Researcher: The target is an OmpA-like domain-containing protein from Burkholderia.

Target sequence: MRVSSFKNANSAAGTISMASKLLTAAALALSCAQAAFACDGASNMPAHYIDIVFDADSSAISPTELSRLSAWSSDMHKRFPIIDTVWLIGLAERTENNAQQLATQRAENVMAVLDRHSIRGEKSALAGKIFKPDEFGQSGRRVEVNVSPGCPNHCCPNLNPIPRAQ

Starting minibinder: MDYEEILEVVEKARELILRVLEEEFGPENVDLDDVEQAAERVREAIELAKEEGEQRVLFELKNGRNLLISVLVNKGKIKVTLIPLYDL

The predicted pose of the binder on its target:
Amino acid sequence: MRVSSFKNANSAAGTISMASKLLTAAALALSCAQAAFACDGASNMPAHYIDIVFDADSSAISPTELSRLSAWSSDMHKRFPIIDTVWLIGLAERTENNAQQLATQRAENVMAVLDRHSIRGEKSALAGKIFKPDEFGQSGRRVEVNVSPGCPNHCCPNLNPIPRAQ
Amino acid sequence: MDYEEILEVVEKARELILRVLEEEFGPENVDLDDVEQAAERVREAIELAKEEGEQRVLFELKNGRNLLISVLVNKGKIKVTLIPLYDL
Repeated sequence: MRVSSFKNANSAAGTISMASKLLTAAALALSCAQAAFACDGASNMPAHYIDIVFDADSSAISPTELSRLSAWSSDMHKRFPIIDTVWLIGLAERTENNAQQLATQRAENVMAVLDRHSIRGEKSALAGKIFKPDEFGQSGRRVEVNVSPGCPNHCCPNLNPIPRAQ
Repeated sequence: MDYEEILEVVEKARELILRVLEEEFGPENVDLDDVEQAAERVREAIELAKEEGEQRVLFELKNGRNLLISVLVNKGKIKVTLIPLYDL
């Protein structure tokens, strides 16, 4: 796994997380009881996604893929009044010319299309990665486009089927 | 697949999370709470991916950056992919 991206200067996140390292059975039970308000945050929500494929050595979005992305973007607007996060993973085969740069450029090109369709979250993120072939048969020339829906006041009751730890 | 297999994958994912975060941020800038919480998110994602084949989860690190946790389950095999995302 390789991380390739333009680094941003981040402020230290001073947000108080649940103090899981102070964990006792009682502390976990209290955390679970508070989550019984059904306020499972966006960090646990399933993504809604589309994968955009590319020709070899190209970062151009084909007319067919552009049509798919446009239709998907319209569907996202109809289904989700609030989008919390948009994240993209650009992929290139290691045999493609300038594979790392190509992977990042693919993601950037798709993000520009999403922006034109007003698919924006409170947060946006992307990465480019050189694809490592595996037994799962995935294409290495693609952009994985993901959105995570949001909720008013960051409270998304019963939107996440993943059980909490404990 | 059974609980022991899932636990083994989660422990390997924990080691991988640590390595990925150390490579991205440097060893002295990795919060071990992030590693533990991300490993728990991997466990949760595996449980859902057993039913649906794939889960993609975004985990927010304490430094405000995001770690993509992607899990694929196919024919009893589990693939966990971890990518620190670059904020725009």

All structures, and all verdicts on whether binding rises, falls or holds, are computed rather than measured.

The first design is R56->L. What does that arginine touch, and how does the substitution fare?

Modeller: From the binder's first strand, R56 forms a salt bridge with target D51, hydrogen-bonds to N146 and lies against Y49 and E144. With leucine, predicted binding is weaker. The complex cannot be modelled reliably, but leucine offers neither charge nor side-chain hydrogen bonds, which probably explains the loss.

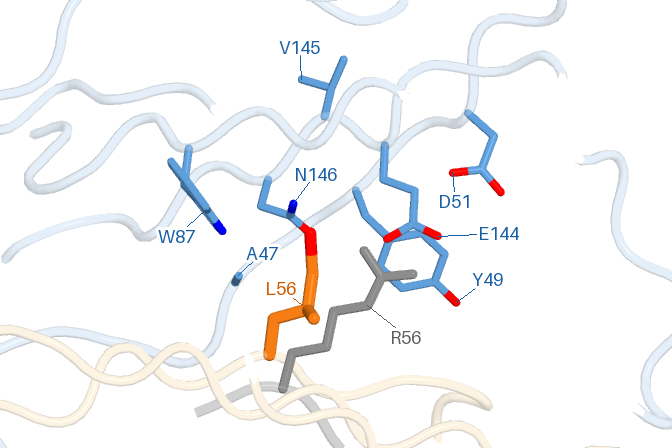
R56->L beside target Y49, D51, E144 and N146, with the old side chain gray, the new one orange and target residues blue. Only one of the repeated predictions is pictured each time, with dashes for its possible hydrogen bonds; only those that persist from model to model count as bonds in the text.

Researcher: What about R56->N together with E24->H and L82->A?

Modeller: Binder E24, in the first helix, and L82, in the third strand, have no lasting contact with the target. Computed binding goes down, and the binder's placement is uncertain. Asparagine is polar but perhaps too short and neutral to replace arginine, though the other substitutions may contribute.

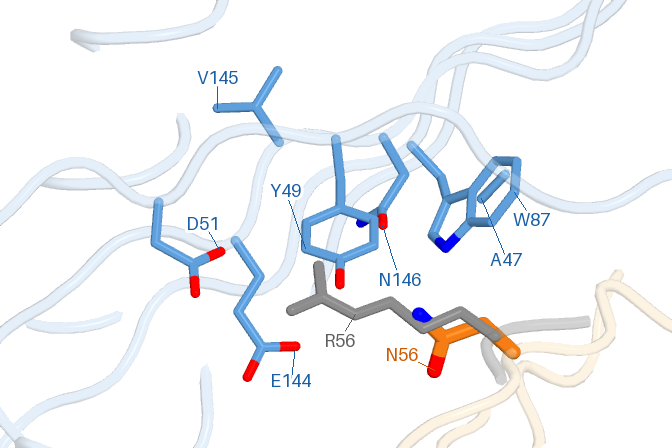
R56->N, overlaid on the baseline pose, near target Y49, D51, E144 and N146.

Researcher: And L88->I, at the binder's tail?

Modeller: L88 rests against target M111, S124 and L126, and its backbone hydrogen-bonds to that of S124. Predicted affinity is about the same. The binder shifts, but isoleucine keeps all those contacts, so either hydrophobic shape seems to fit.

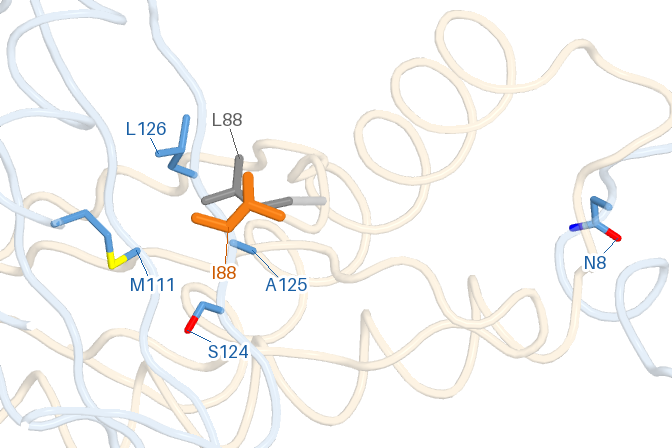
L88->I among target M111, S124 and L126.

Researcher: What does L72->H do?

Modeller: L72, in the binder's second strand, leans on target F136. Computed binding hardly changes. No dependable structure emerges, so it is unclear whether histidine keeps that contact.

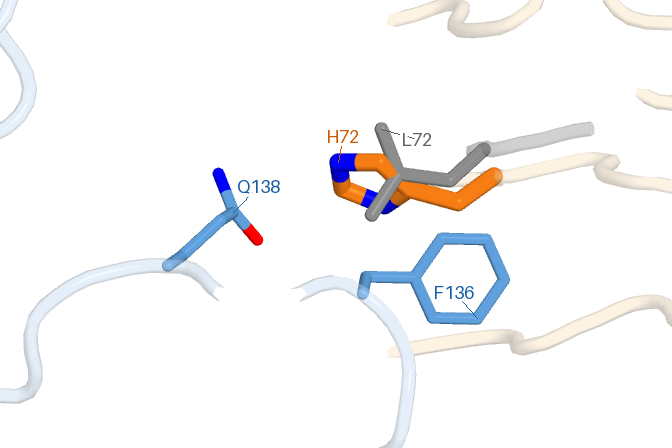
L72->H next to target F136 and Q138.

Researcher: How about reversing a charge with E40->R?

Modeller: E40 sits in the binder's second helix without a consistent target partner. The predicted effect is neutral, plausibly because arginine finds no partner either. The pose does move, bringing binder E54 near the similarly charged target E144.

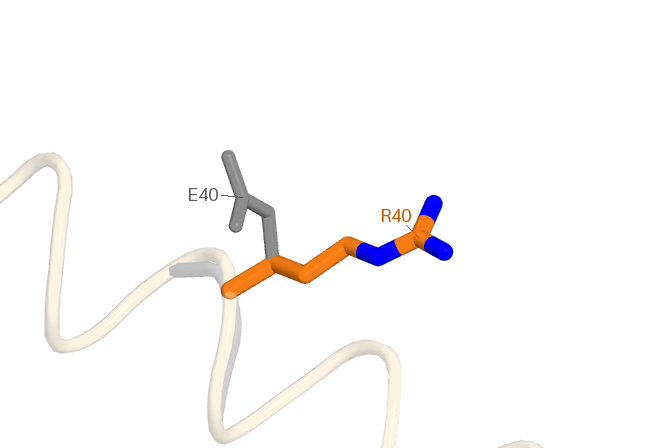
E40->R, with the old binder overlaid on the new pose and no target residue close enough to draw.

Researcher: Next comes E23->Q with E24->D and R56->G.

Modeller: The two glutamates in the binder's first helix make no stable target contact, whereas R56 engages the patch around target D51. This design is expected to reduce affinity, and its pose is unresolved. Glycine removes the side chain and may loosen the strand, making position 56 the likeliest cause.

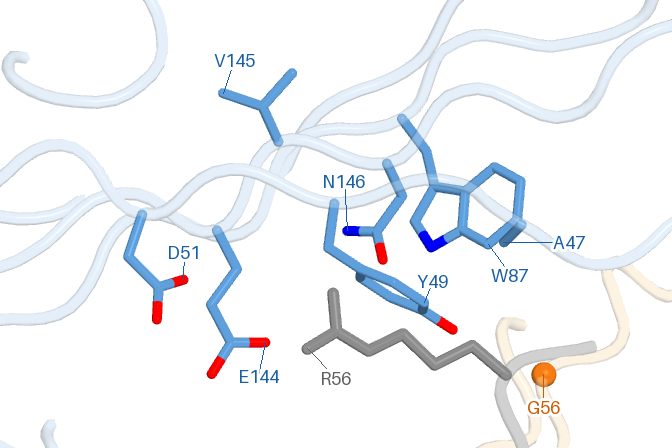
R56->G facing target Y49, D51, E144 and N146.

Researcher: What happens with K79->Y and P84->F in the third strand?

Modeller: Binder K79 pairs with the charge of target D134 and touches F136, while binder P84 only grazes target A127. Predicted affinity is lower, so the starting design remains the baseline. Without a trustworthy pose, either the missing salt bridge or the added bulk could be responsible.

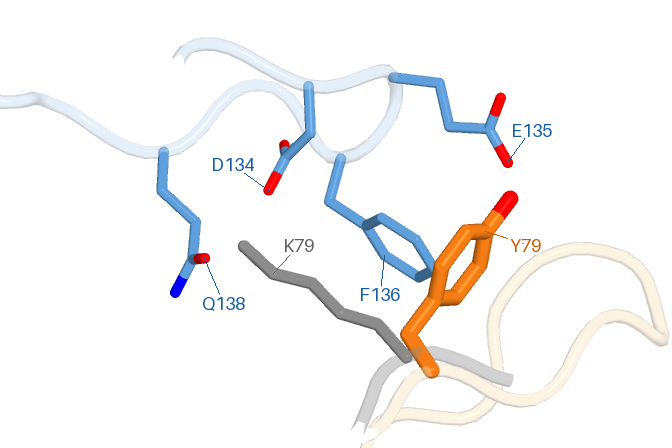
K79->Y, overlaid on the baseline pose, near target D134, E135 and F136.

Researcher: And V57->Y by itself?

Modeller: V57, in the binder's first strand, just brushes target S43. The substitution is expected to enhance affinity, and this design becomes the baseline. Tyrosine reaches target M45 and P46, whose nonpolar surfaces probably suit its broad ring. As the binder resettles, its R56 gains a backbone hydrogen bond with target A47, although its tail loses a backbone bond to target L126 and contact with M111.

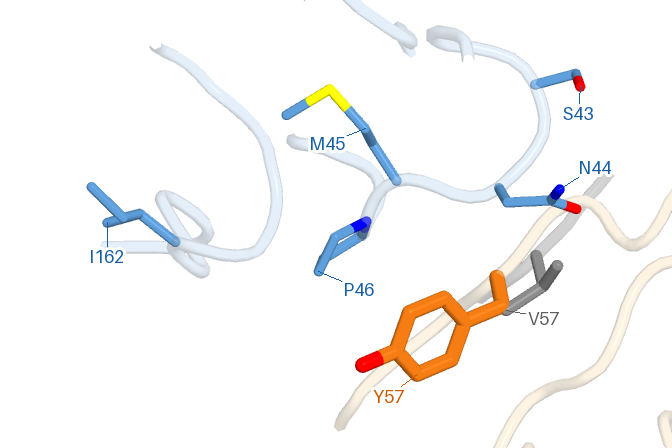
V57->Y alongside target S43, M45 and P46.

Researcher: With Y57 in place, what do L68->M and K77->V give?

Modeller: Binder L68, in the second strand, contacts target W87. Binder K77, in the third, touches target F136 and forms a salt bridge with E135. Predicted binding stays level, and neither substitution is kept. Methionine touches target W87 and I89, while valine retains only F136. A gain may offset a loss, or both may matter little.

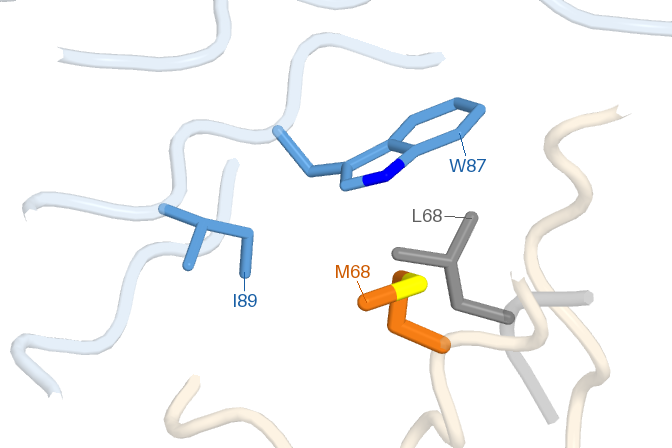
L68->M beside target W87 and I89.

Researcher: What about L85->Y with D87->E?

Modeller: L85, in the binder's third strand, sits against target W87, and D87, in the following loop, skims target S124 and A125. Computed binding goes up sharply, and both substitutions enter the baseline. Tyrosine spreads across target T85, W87, K123, S124 and A125 and hydrogen-bonds to the S124 backbone. Binder E60 also gains a hydrogen bond to target H154. Since the new E87 scarcely meets the target, tyrosine looks the likelier contributor, but this design does not separate them.

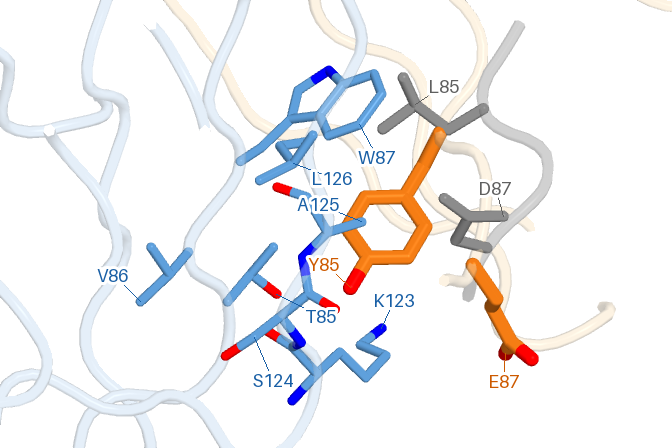
L85->Y and D87->E near target T85, W87, K123, S124 and A125.

Researcher: How does the combination Y57->A, E60->R and Y85->I compare?

Modeller: The binder's two tyrosines cover the target patches around M45 and W87. Its first-strand E60 has a salt bridge to target K123 and a hydrogen bond to H154, touches A42 and lies near the acidic D84. Predicted binding is much weaker. Alanine hardly reaches target M45, isoleucine keeps only W87, and arginine meets S43 while approaching the positive K123. Losing both rings plausibly matters, but each substitution's share is unknown.

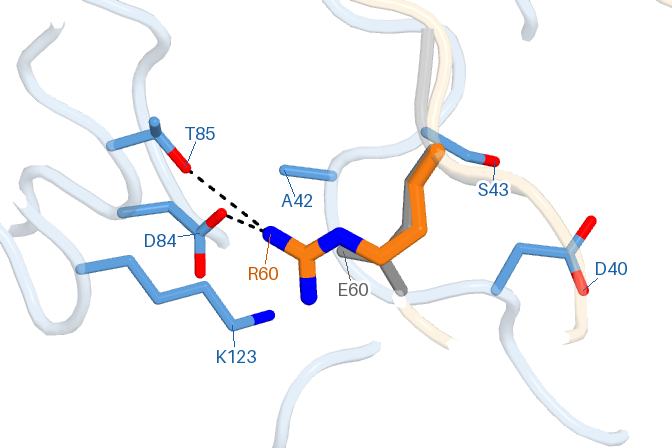
E60->R, with the old binder overlaid on the new pose, near target A42, S43, D84 and K123.

Researcher: And R56->I with P84->Y?

Modeller: Binder R56 still engages target A47, Y49, D51, E144 and N146, while binder P84 lightly touches target W87. The predicted effect is strongly negative, with no reliable placement. Isoleucine suits a strand but cannot supply arginine's polar bonds, which fits the earlier losses at 56. Replacing the proline may also hurt.

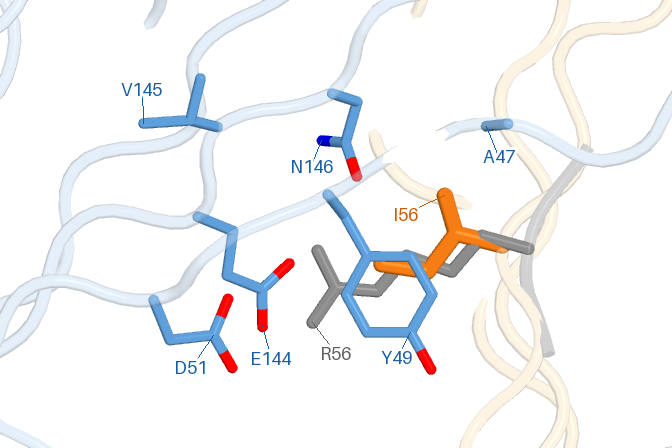
R56->I, overlaid on the baseline pose, beside target Y49, D51, E144 and N146.

Researcher: What follows from D34->Y, E60->Y and I78->V?

Modeller: On the binder, second-helix D34 has no regular partner, third-strand I78 grazes target F136, and E60 bonds to target K123 and H154. Predicted affinity is far lower. Y34 and V78 engage no more than their predecessors, while Y60 lies against target S43 and K123. The pose shifts, and binder G64 loses its backbone hydrogen bond to target K123. A bulky ring at 60 may disturb the fit, though the other substitutions could affect the fold.

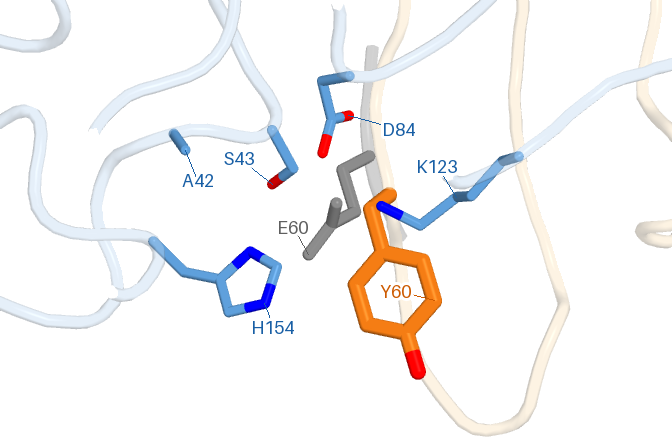
E60->Y among target S43, K123 and H154.

Researcher: What about L68->Y, Y85->L and Y86->E?

Modeller: All three old residues touch target W87. Binder L68 also meets target N146, and Y85 extends to target T85 and K123 through A125. Predicted binding is much stronger, making this the baseline. Y68 contacts target W87 and I89 and hydrogen-bonds to E144, L85 covers target W87, I89 and A125, and E86 makes only glancing contact. In the shifted pose, binder L88 regains its backbone bond to target S124. Tyrosine at 68 may suit a hydrophobic patch with a polar edge, but its contribution is not isolated. Tyrosine at 85 is evidently dispensable in this combination.

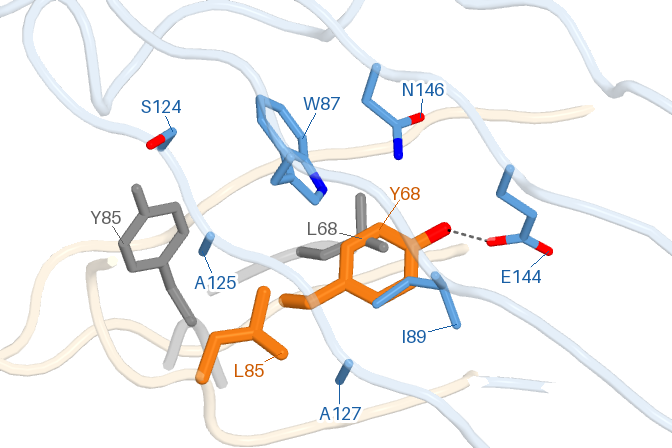
Y85->L and L68->Y around target W87, I89, A125 and E144.

Researcher: And E60->R with E87->D?

Modeller: Both binder glutamates meet target K123, E60 through a salt bridge. Computed binding is essentially unchanged, so the baseline stays. Arginine lies against target K123 despite their like charges, aspartate barely reaches it, and binder N66 loses its hydrogen bond to it. The contacts do not explain this tolerance, but the salt bridge appears unnecessary here.

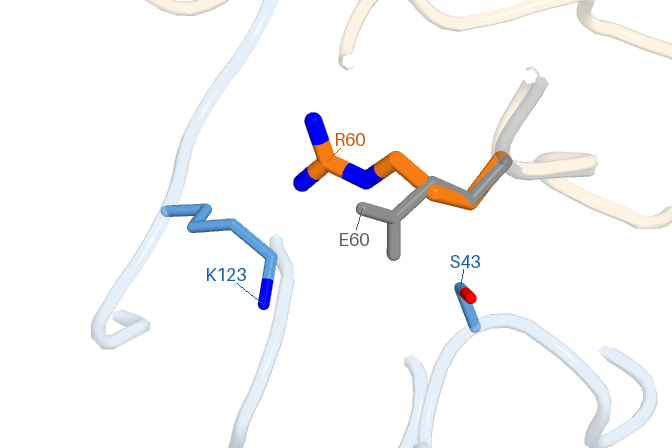
E60->R beside target S43 and K123.

Researcher: Which design is best overall?

Modeller: The one carrying V57->Y, L68->Y, Y86->E and D87->E, with leucine back at 85. Its predicted affinity is far higher than the start's, and its interface is modelled with confidence.

Final sequence: MDYEEILEVVEKARELILRVLEEEFGPENVDLDDVEQAAERVREAIELAKEEGEQRYLFELKNGRNLYISVLVNKGKIKVTLIPLEEL

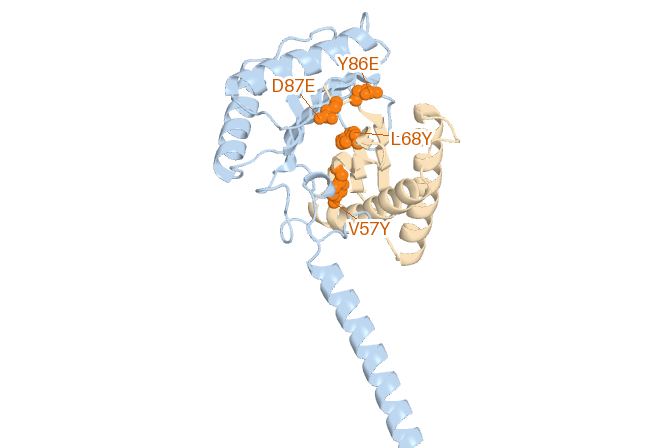
The final complex, with the target pale blue, the binder pale orange and side chains that differ from the start as orange spheres.

Researcher: So what does this target want from a binder?

Modeller: The predictions favor arginine at binder position 56, reaching target D51 and N146, and tyrosine at 57, covering target M45 and P46. They also favor hydrophobic cover over target W87 and I89, best supplied here by binder Y68 and L85, although that evidence comes from combined substitutions. Binder K79, opposite target D134, seems worth keeping, while position 88 accepts leucine or isoleucine.

They argue against shorter, uncharged residues at 56 and, less certainly, against alanine at 57 or aromatic rings at 60, 79 and 84. Salt bridges appear unequal in value: those from binder K77 and E60 can each be lost in some combinations at little predicted cost, whereas every design lacking R56 has weaker predicted binding.